# Nanobody recognition of a molybdopterin synthase sulfur carrier subunit

The target was a bacterial molybdopterin synthase sulfur carrier subunit.

Target sequence: MNRTKILFFATLRHQAGVRSTEMDLPEGTTVHQLKQLLIERFPGLDWQVMDHCLASVNQEYCDDETPIPTGAEVAFFPPVSGGSPTIL

Starting nanobody, numbered sequentially along the chain: QVQLQESGGGLVQAGGSLRLSCAGSGRTDDIEAIAWFRQAPGKEREFVSSITWEEGFKVYRDSVKGRFTIARDNAANAVYLQMNSLKPEDTAVYYCAALLDDEDYYYWGQGTQVTVSS

Predicted starting complex, target first:
């Protein structure tokens, strides 16, 4: 088991109801798999937001296929959706 | 509303440096994070770096880590991206974006062009 720190930012923090949590993850768990576990654990998380959200592992931007290393810190931010480069 | 203004772009030779600035106005009290994205012609917009307002939690894209540094200037209510060891593949329009505390929508600046010549 791999003790992982998870951070939620912006609307994800409000949906989860916490700024951070810790979970014991099986060795080799990917970011995608973690998103699935978090939706089950935190029913307030919007599935469509989580599915497309931005993630970092140990402060490095990553994709869903990224394996989570031992003792990692994983952060989630809302997806880049909607906005045009020309915004108010 | 949050309004963002980028500056500091330009033309530079490979190996050179530029410092981008993102100045915010309006409802800046609610900012959770400021991020930099870039978009080259014909390519999708890609994440470059971000910093959270309160915690100073920084994230970098792998290809810029060690070369780019993001920082917040409290006095100027601005975020800077120091870009060192620039490469031609860094050529793009750079956008700053603000993520507010309780929204899942980013507020975008107009963009600033960075061109790195070989």
């Amino acid at each position: 088991m791999n003790r992982t720190k998870i951070l939620f930012f912006a609307t994800l923090r409000h949906q989860a109801g916490v700024r951070s949590t810790e979970m014991d993850l099986p060795e080799g768990t990917t970011v995608h798999q973690l998103k699935q576990l978090l939706i089950e654990r935190f029913p307030g998380l919007d599935w469509q937001v989580m599915d497309h959200c931005l993630a970092s592992v140990n402060q490095e931007y990553c994709d869903d296929e990224t394996p989570i290393p031992t003792g990692a810190e994983v952060a989630f931010f809302p997806p880049v959706s909607g906005g045009s480069p020309t915004i108010l | 509303q949050v309004q963002l203004q980028e500056s500091g772009g330009g033309l530079v030779q490979a190996g050179g440096s530029l410092r981008l600035s993102c100045a915010g106005s309006g409802r800046t009290d609610d900012i959770e994070a400021i991020a930099w994205f870039r978009q080259a012609p014909g390519k999708e917009r890609e994440f470059v770096s971000s910093i959270t307002w309160e915690e100073g939690f920084k994230v970098y894209r792998d290809s810029v880590k060690g070369r780019f540094t993001i920082a917040r200037d409290n006095a100027a209510n601005a975020v800077y991206l120091q870009m060192n060891s620039l490469k031609p593949e860094d050529t793009a329009v750079y956008y700053c974006a603000a993520l507010l505390d309780d929204e899942d929508y980013y507020y975008w600046g107009q963009g600033t062009q960075v061109t790195v010549s070989s």

All structures and effects described here are computational predictions, and none was checked by experiment.

1. The first mutant of the nanobody was F57L+D101E+Y106F. In CDR2, F57 lay against target residues L7, F9, Q59, E73, A75 and F77. In CDR3, D101 formed a salt bridge with target R13 and hydrogen bonds with H14, while Y106 touched target V80 and hydrogen-bonded to the P78 backbone. The mutant came out behind the starting design, which remained the baseline. No reliable binding geometry emerged, so the loss could not be traced to particular contacts.

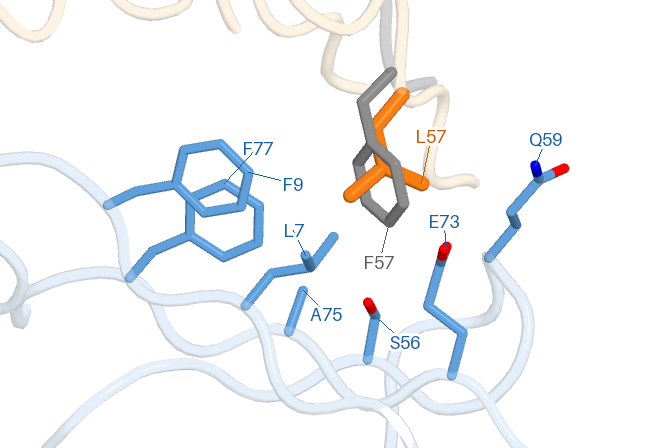
F57L near target L7, F9 and F77, with the old side chain in gray, the new one in orange and target residues in blue. Dashes in these pictures mark polar contacts in a single prediction; the text goes by what most predictions agree on, which may be fewer bonds.

2. F57L+D101E+Y105F again changed the broadly packed F57 and the partner of target R13, this time along with Y105, which only grazed target S81. Predicted binding was about the same, and the baseline stood. L57 kept only target F9 and Q59, and E101 had no lasting contact. Nanobody E55, however, gained contacts with target F9 and R13, which may have offset those losses.

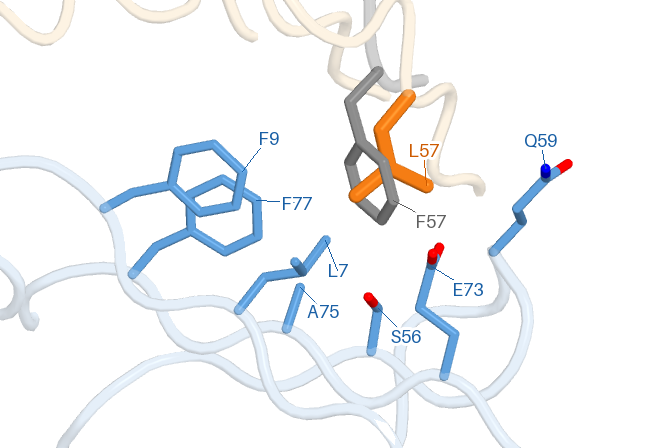
F57L with target L7, F9, Q59 and F77.

3. K58L replaced a CDR2 lysine that barely reached target Q59. The mutation was predicted to strengthen binding and became part of the baseline. Leucine made equally little contact with Q59, so the contacts did not explain the gain.

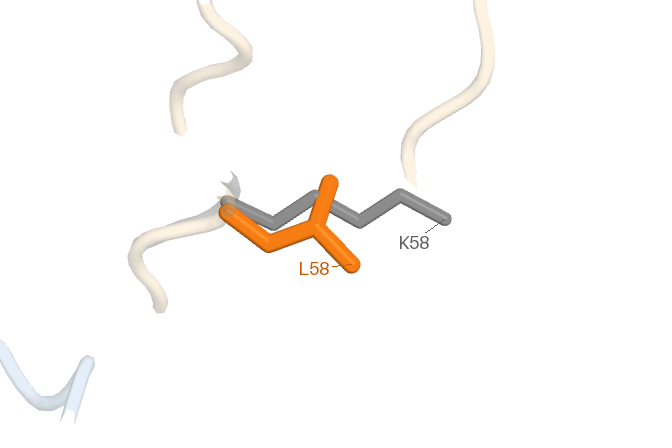
K58L, with no target residue near enough to be shown.

4. F57L was next tried alone, removing the ring that spanned target L7, F9, A75, F77 and their polar neighbors. This mutation was expected to hurt, and it was not kept. L57 touched only target F9, and new contacts from nanobody E54 to target R19 and from E55 to F9 did not make up the difference. Leucine is hydrophobic too, but it probably could not cover this patch of strands as a flat aromatic ring did.

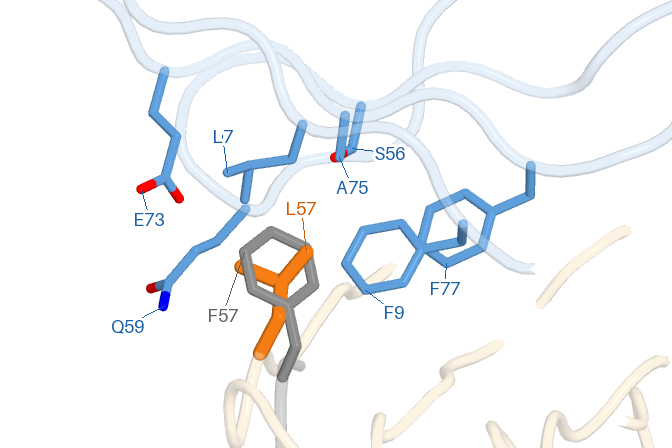
F57L beside target F9, A75 and F77.

5. T52A+L58R+D104S altered two CDR2 residues and one in CDR3. T52 rested on target F9 and F77, L58 brushed target Q59, and D104 lay against target T11. The prediction put this mutant far behind the baseline. A52 lost F77, whereas R58 and S104 made much the same contacts as their predecessors. Nanobody E32 also lost its packing on target A10, and E54 replaced E55 as the partner of target R19. Thinner packing may have contributed, but no single mutation could be blamed.

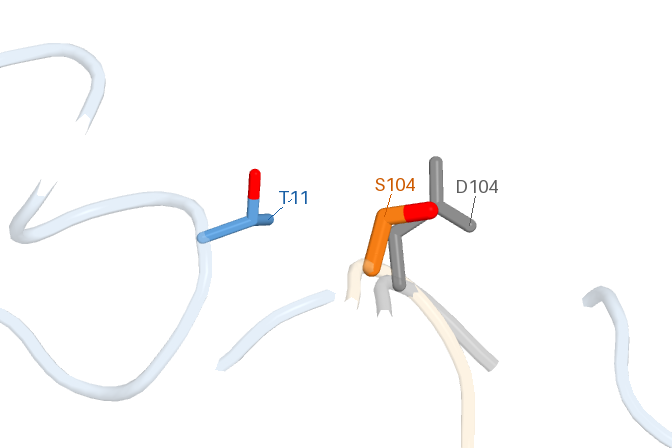
D104S next to target T11.

6. E55Q removed the charge from a CDR2 residue that formed a salt bridge with target R19. Predicted binding hardly moved, and E55 was retained. Q55 made only glancing contact with target F9 and R19. The bridge therefore seemed to contribute little, as is common for ion pairs that must compete with water.

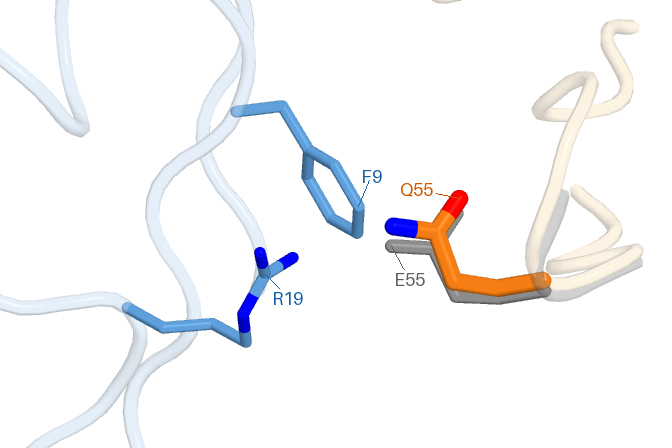
E55Q with target F9 and R19.

7. F57K put a flexible, positive side chain in place of the ring, whose contacts included the acidic target residue E73. It was predicted to weaken binding greatly and was discarded. K57 formed a salt bridge with E73 and still touched target L7, but it gave up F9, Q59, A75 and F77. Nearby, nanobody V59 also lost F77. One ion pair was apparently poor payment for so much hydrophobic packing.

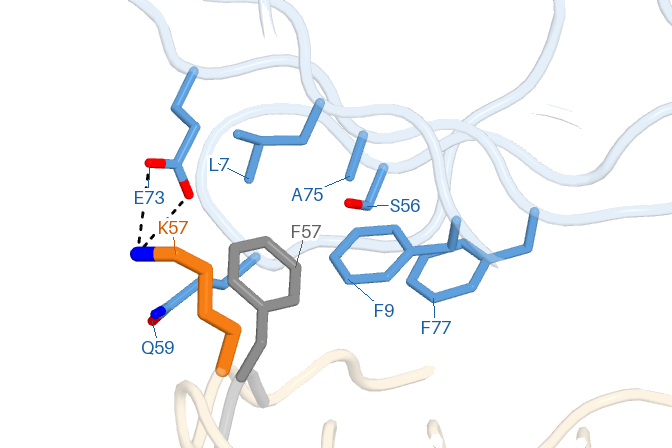
K57 in place of F57, shown with target L7, F9, E73 and F77.

8. F57R offered the same target patch, from L7 to F77, a flat guanidinium group instead of the phenyl ring. This mutant also came out far behind the baseline in the prediction. R57 paired with target E73 and touched L7 and Q59, yet neither it nor nanobody V59 packed on target F77. Like lysine, arginine left F9 and A75 as well, suggesting that the site valued nonpolar coverage above charge pairing.

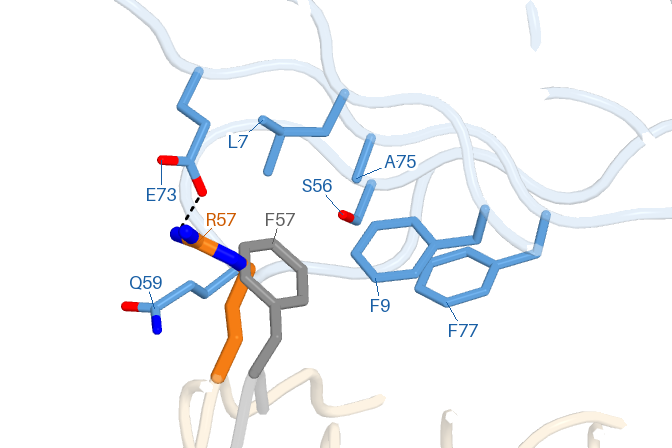
F57R with target L7, Q59, E73 and F77.

9. E32D+L99V+Y106W shortened two side chains and enlarged a third. In CDR1, E32 touched target F9 and A10 and hydrogen-bonded to the A10 backbone. In CDR3, L99 touched target A10 and P78, while Y106 lay on P79 and V80 and bonded to the P78 backbone. The combination was expected to help and became the baseline. D32 kept A10 and added a salt bridge with target R13, V99 touched only A10, and W106 stayed on V80 with hydrogen bonds to the backbones of both P78 and P79. Elsewhere, nanobody A33 reached target F77, E55 paired with R13, and the L58 backbone bonded to Q59. The interface seemed to fit better as a whole, although the three contributions could not be separated.

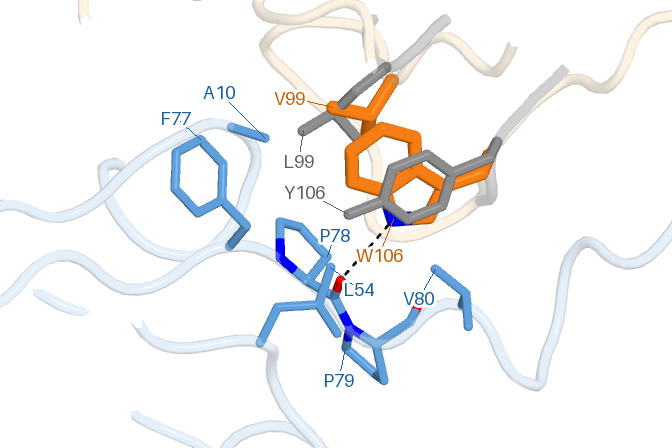
Y106W and L99V with target A10, P78, P79 and V80.

10. D32E+Y105P+W106R changed the aspartate that engaged target A10 and R13, a tyrosine with no stable contact, and the tryptophan on the target's P78–V80 loop. Binding was predicted to weaken sharply, and the baseline was unchanged. The mutant had no dependable placement on the target. Since glutamate had been accommodated at position 32 before, the likelier causes were a proline constraining CDR3 or a charge replacing the ring beside V80.

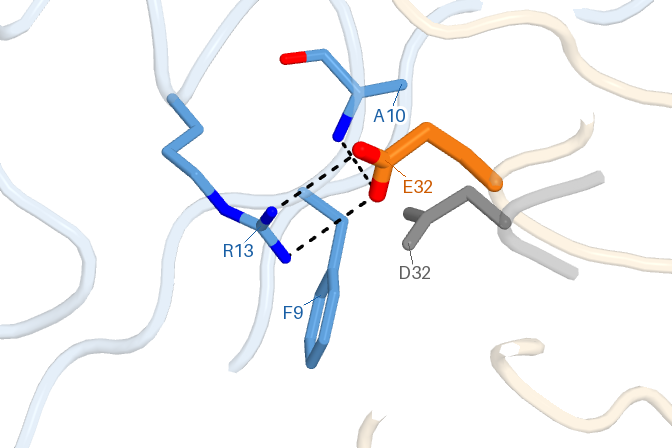
D32E near target F9, A10 and R13.

11. T52L+F57H+W106L changed both CDR2 residues that shared target F9 and F77, together with the tryptophan bonded to the target backbone at P78 and P79. The mutant fell far behind in the prediction and was set aside. Its position on the target was again uncertain. Histidine is smaller and more polar than phenylalanine, and leucine has no side-chain hydrogen-bond donor, so two regions of the interface may have suffered together.

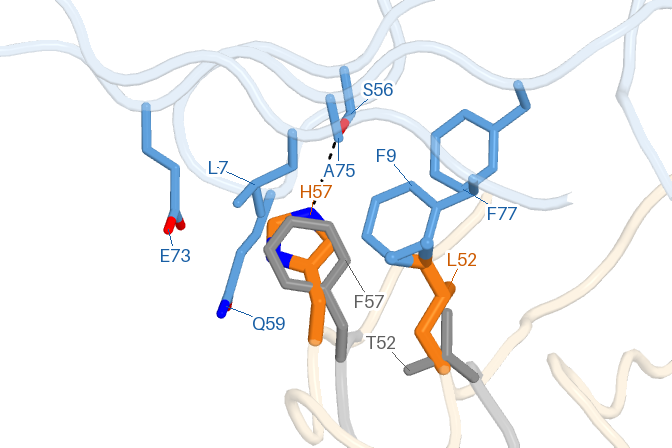
F57H and T52L with target L7, F9, A75 and F77.

12. T52W+F57H+E103W introduced two large rings and a histidine. T52 and F57 both contacted target F9 and F77, and the backbone of CDR3 residue E103 bonded to that of target T11. These mutations were expected to hurt badly and were not adopted. W52 kept both phenylalanines, and W103 kept the backbone bond while adding target I87, but H57 lost L7, E73 and A75. Nanobody D32, A33 and L58 each lost a contact too, which suggested that the added bulk disturbed the wider fit.

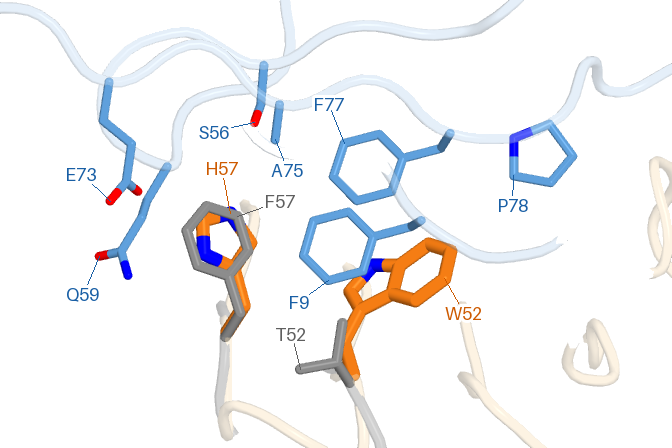
F57H and T52W with target F9, Q59 and F77.

13. T52S+D104S+Y105F trimmed the threonine on target F9 and F77, the aspartate on target T11 and a tyrosine without a steady partner. The mutant was level with the baseline in the prediction and did not replace it. S52 lost F77, S104 still touched T11, and F105 remained unengaged. Contact between position 52 and F77 thus appeared dispensable here, which cautioned against blaming its loss alone for the result of mutant 5.

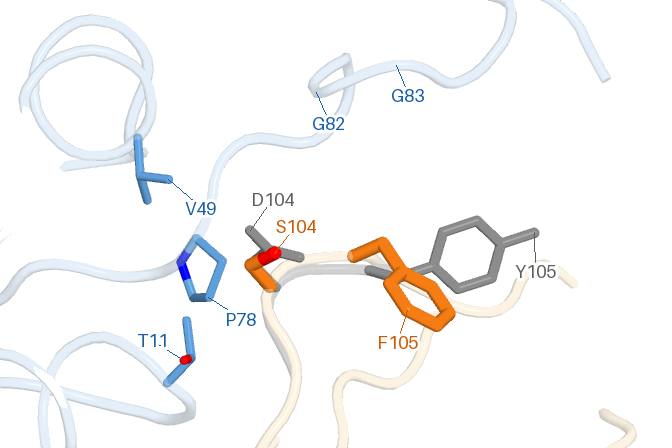
D104S and Y105F with target T11, P78 and G83.

14. A33V enlarged a CDR1 alanine that touched target F77. It was expected neither to help nor to hurt, so alanine stayed. V33 packed on F77 while nanobody T52 lost that contact, and the extra bulk may simply have traded one contact for another.

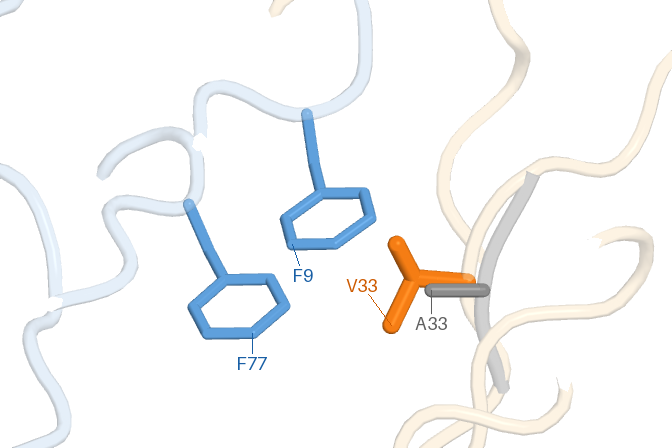
A33V beside target F9 and F77.

15. A33G+E55Q+Y105F removed the methyl group on target F77, the charge now paired with both target R13 and R19, and the hydroxyl of the unengaged Y105. The set was predicted to weaken binding and was dropped. G33 and nanobody T52 both lost F77, Q55 barely reached R19, and F105 grazed target P78 and P79. Lost packing or the greater flexibility of glycine could have been responsible. E55Q could not be excused by its earlier neutral result, because it now removed two salt bridges.

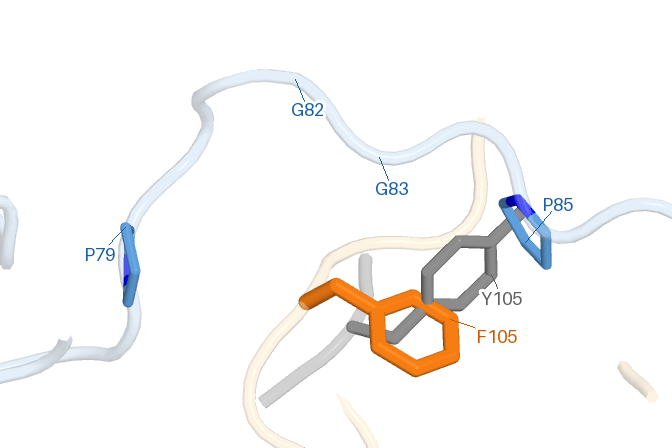
Y105F near target P79, G82, G83 and P85.

16. D30S+W53F+D104S changed D30 in CDR1 and W53 in CDR2, neither in steady contact with the target, along with D104 on target T11. This mutant came out ahead in the prediction and became the baseline. S30 and F53 made no lasting contacts, and S104 only skimmed target T11, P78 and P79. Nanobody A33 lost target F77, and D101 lost its salt bridge with R13 and its backbone bond with T11. The contacts gave no explanation for the improvement.

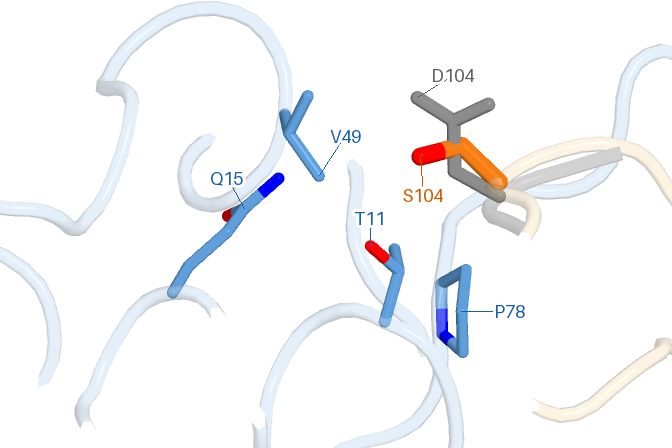
D104S with target T11, Q15 and P78.

17. D32N+F57L+W106Y altered the aspartate paired with target R13, the ring over the target strands, and the tryptophan bonded to target P78 and P79. A large loss of binding was predicted, and the baseline held. N32 kept target A10 but lost the salt bridge, L57 retained only F9 and Q59, and Y106 packed along the loop but bonded only to P78. F57L had been unfavorable alone, and the two lost polar interactions probably added to its cost.

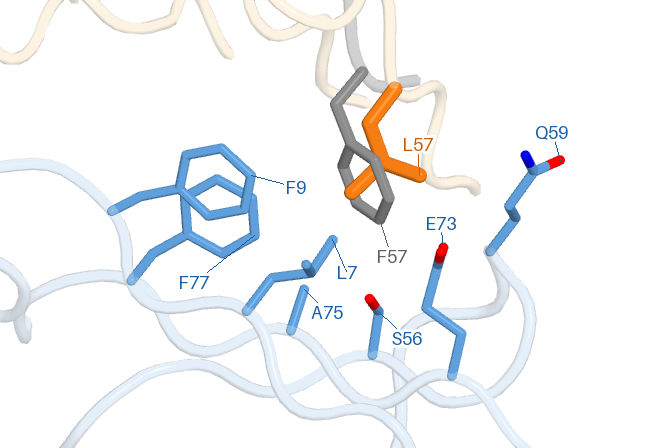
F57L shown against target F9, Q59, A75 and F77.

18. D29S removed a CDR1 charge that had no stable target partner. Predicted binding was essentially unchanged, and D29 was kept. S29 also made no lasting contact, as would suit a position outside the interface.

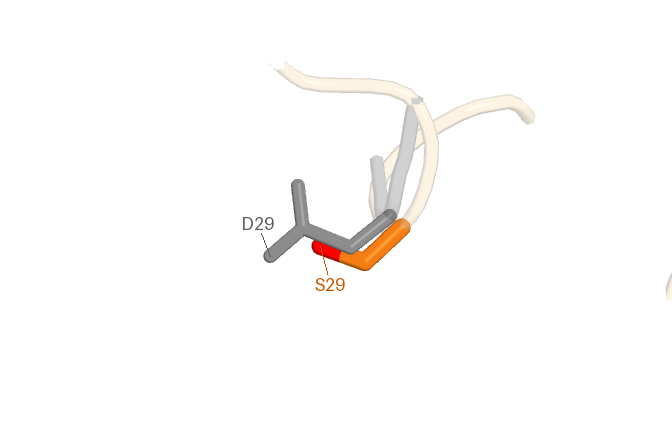
D29S, with no target residue within drawing distance.

The best design overall was mutant 16, which carried D30S+E32D+W53F+K58L+L99V+D104S+Y106W. It came out far ahead of the starting nanobody in the prediction, with a confidently modelled interface.

Final nanobody: QVQLQESGGGLVQAGGSLRLSCAGSGRTDSIDAIAWFRQAPGKEREFVSSITFEEGFLVYRDSVKGRFTIARDNAANAVYLQMNSLKPEDTAVYYCAAVLDDESYWYWGQGTQVTVSS

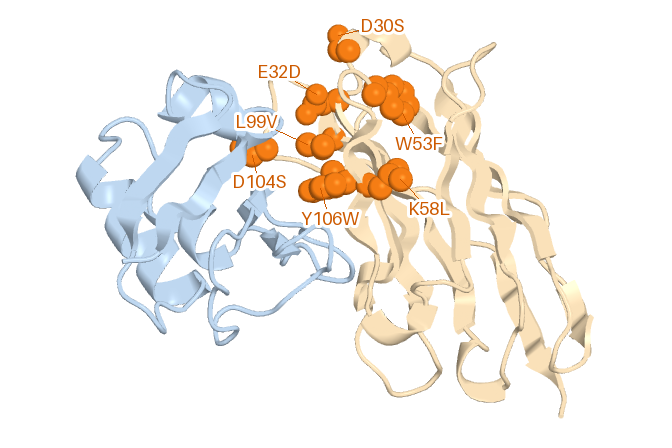
The final complex, with the target in pale blue, the nanobody in pale orange and side chains that differ from the start as orange spheres.

The predictions favored, most clearly, a broad nonpolar ring at nanobody position 57 to cover target L7, F9, A75 and F77, flanked by the compact T52 and V59. Leucine, lysine and arginine each did worse there as single mutations, even when they paired with target E73, and both histidine-containing mutants fared poorly. On the target's P78–V80 loop, the favored design placed tryptophan at position 106, combining packing with hydrogen bonds to the target backbone. Near target A10 and R13, it used a short acidic side chain at 32 and a small hydrophobic one at 99. These three choices arrived together and were supported only as a group.

Leucine was preferred to lysine at nanobody position 58, for reasons the contacts did not reveal. Nanobody E54 and E55 complemented target R19, and E55 also R13, though the E55–R19 bridge alone mattered little. Framework residues F37, F47, Y60, K65 and W108 completed the interface around target Q59–Y61 and V80, but were never varied. Above all, the predictions argued against trading aromatic packing at 57 for charge, and, less directly, against large side chains at 52 or giving up the ring and its hydrogen-bond donor at 106.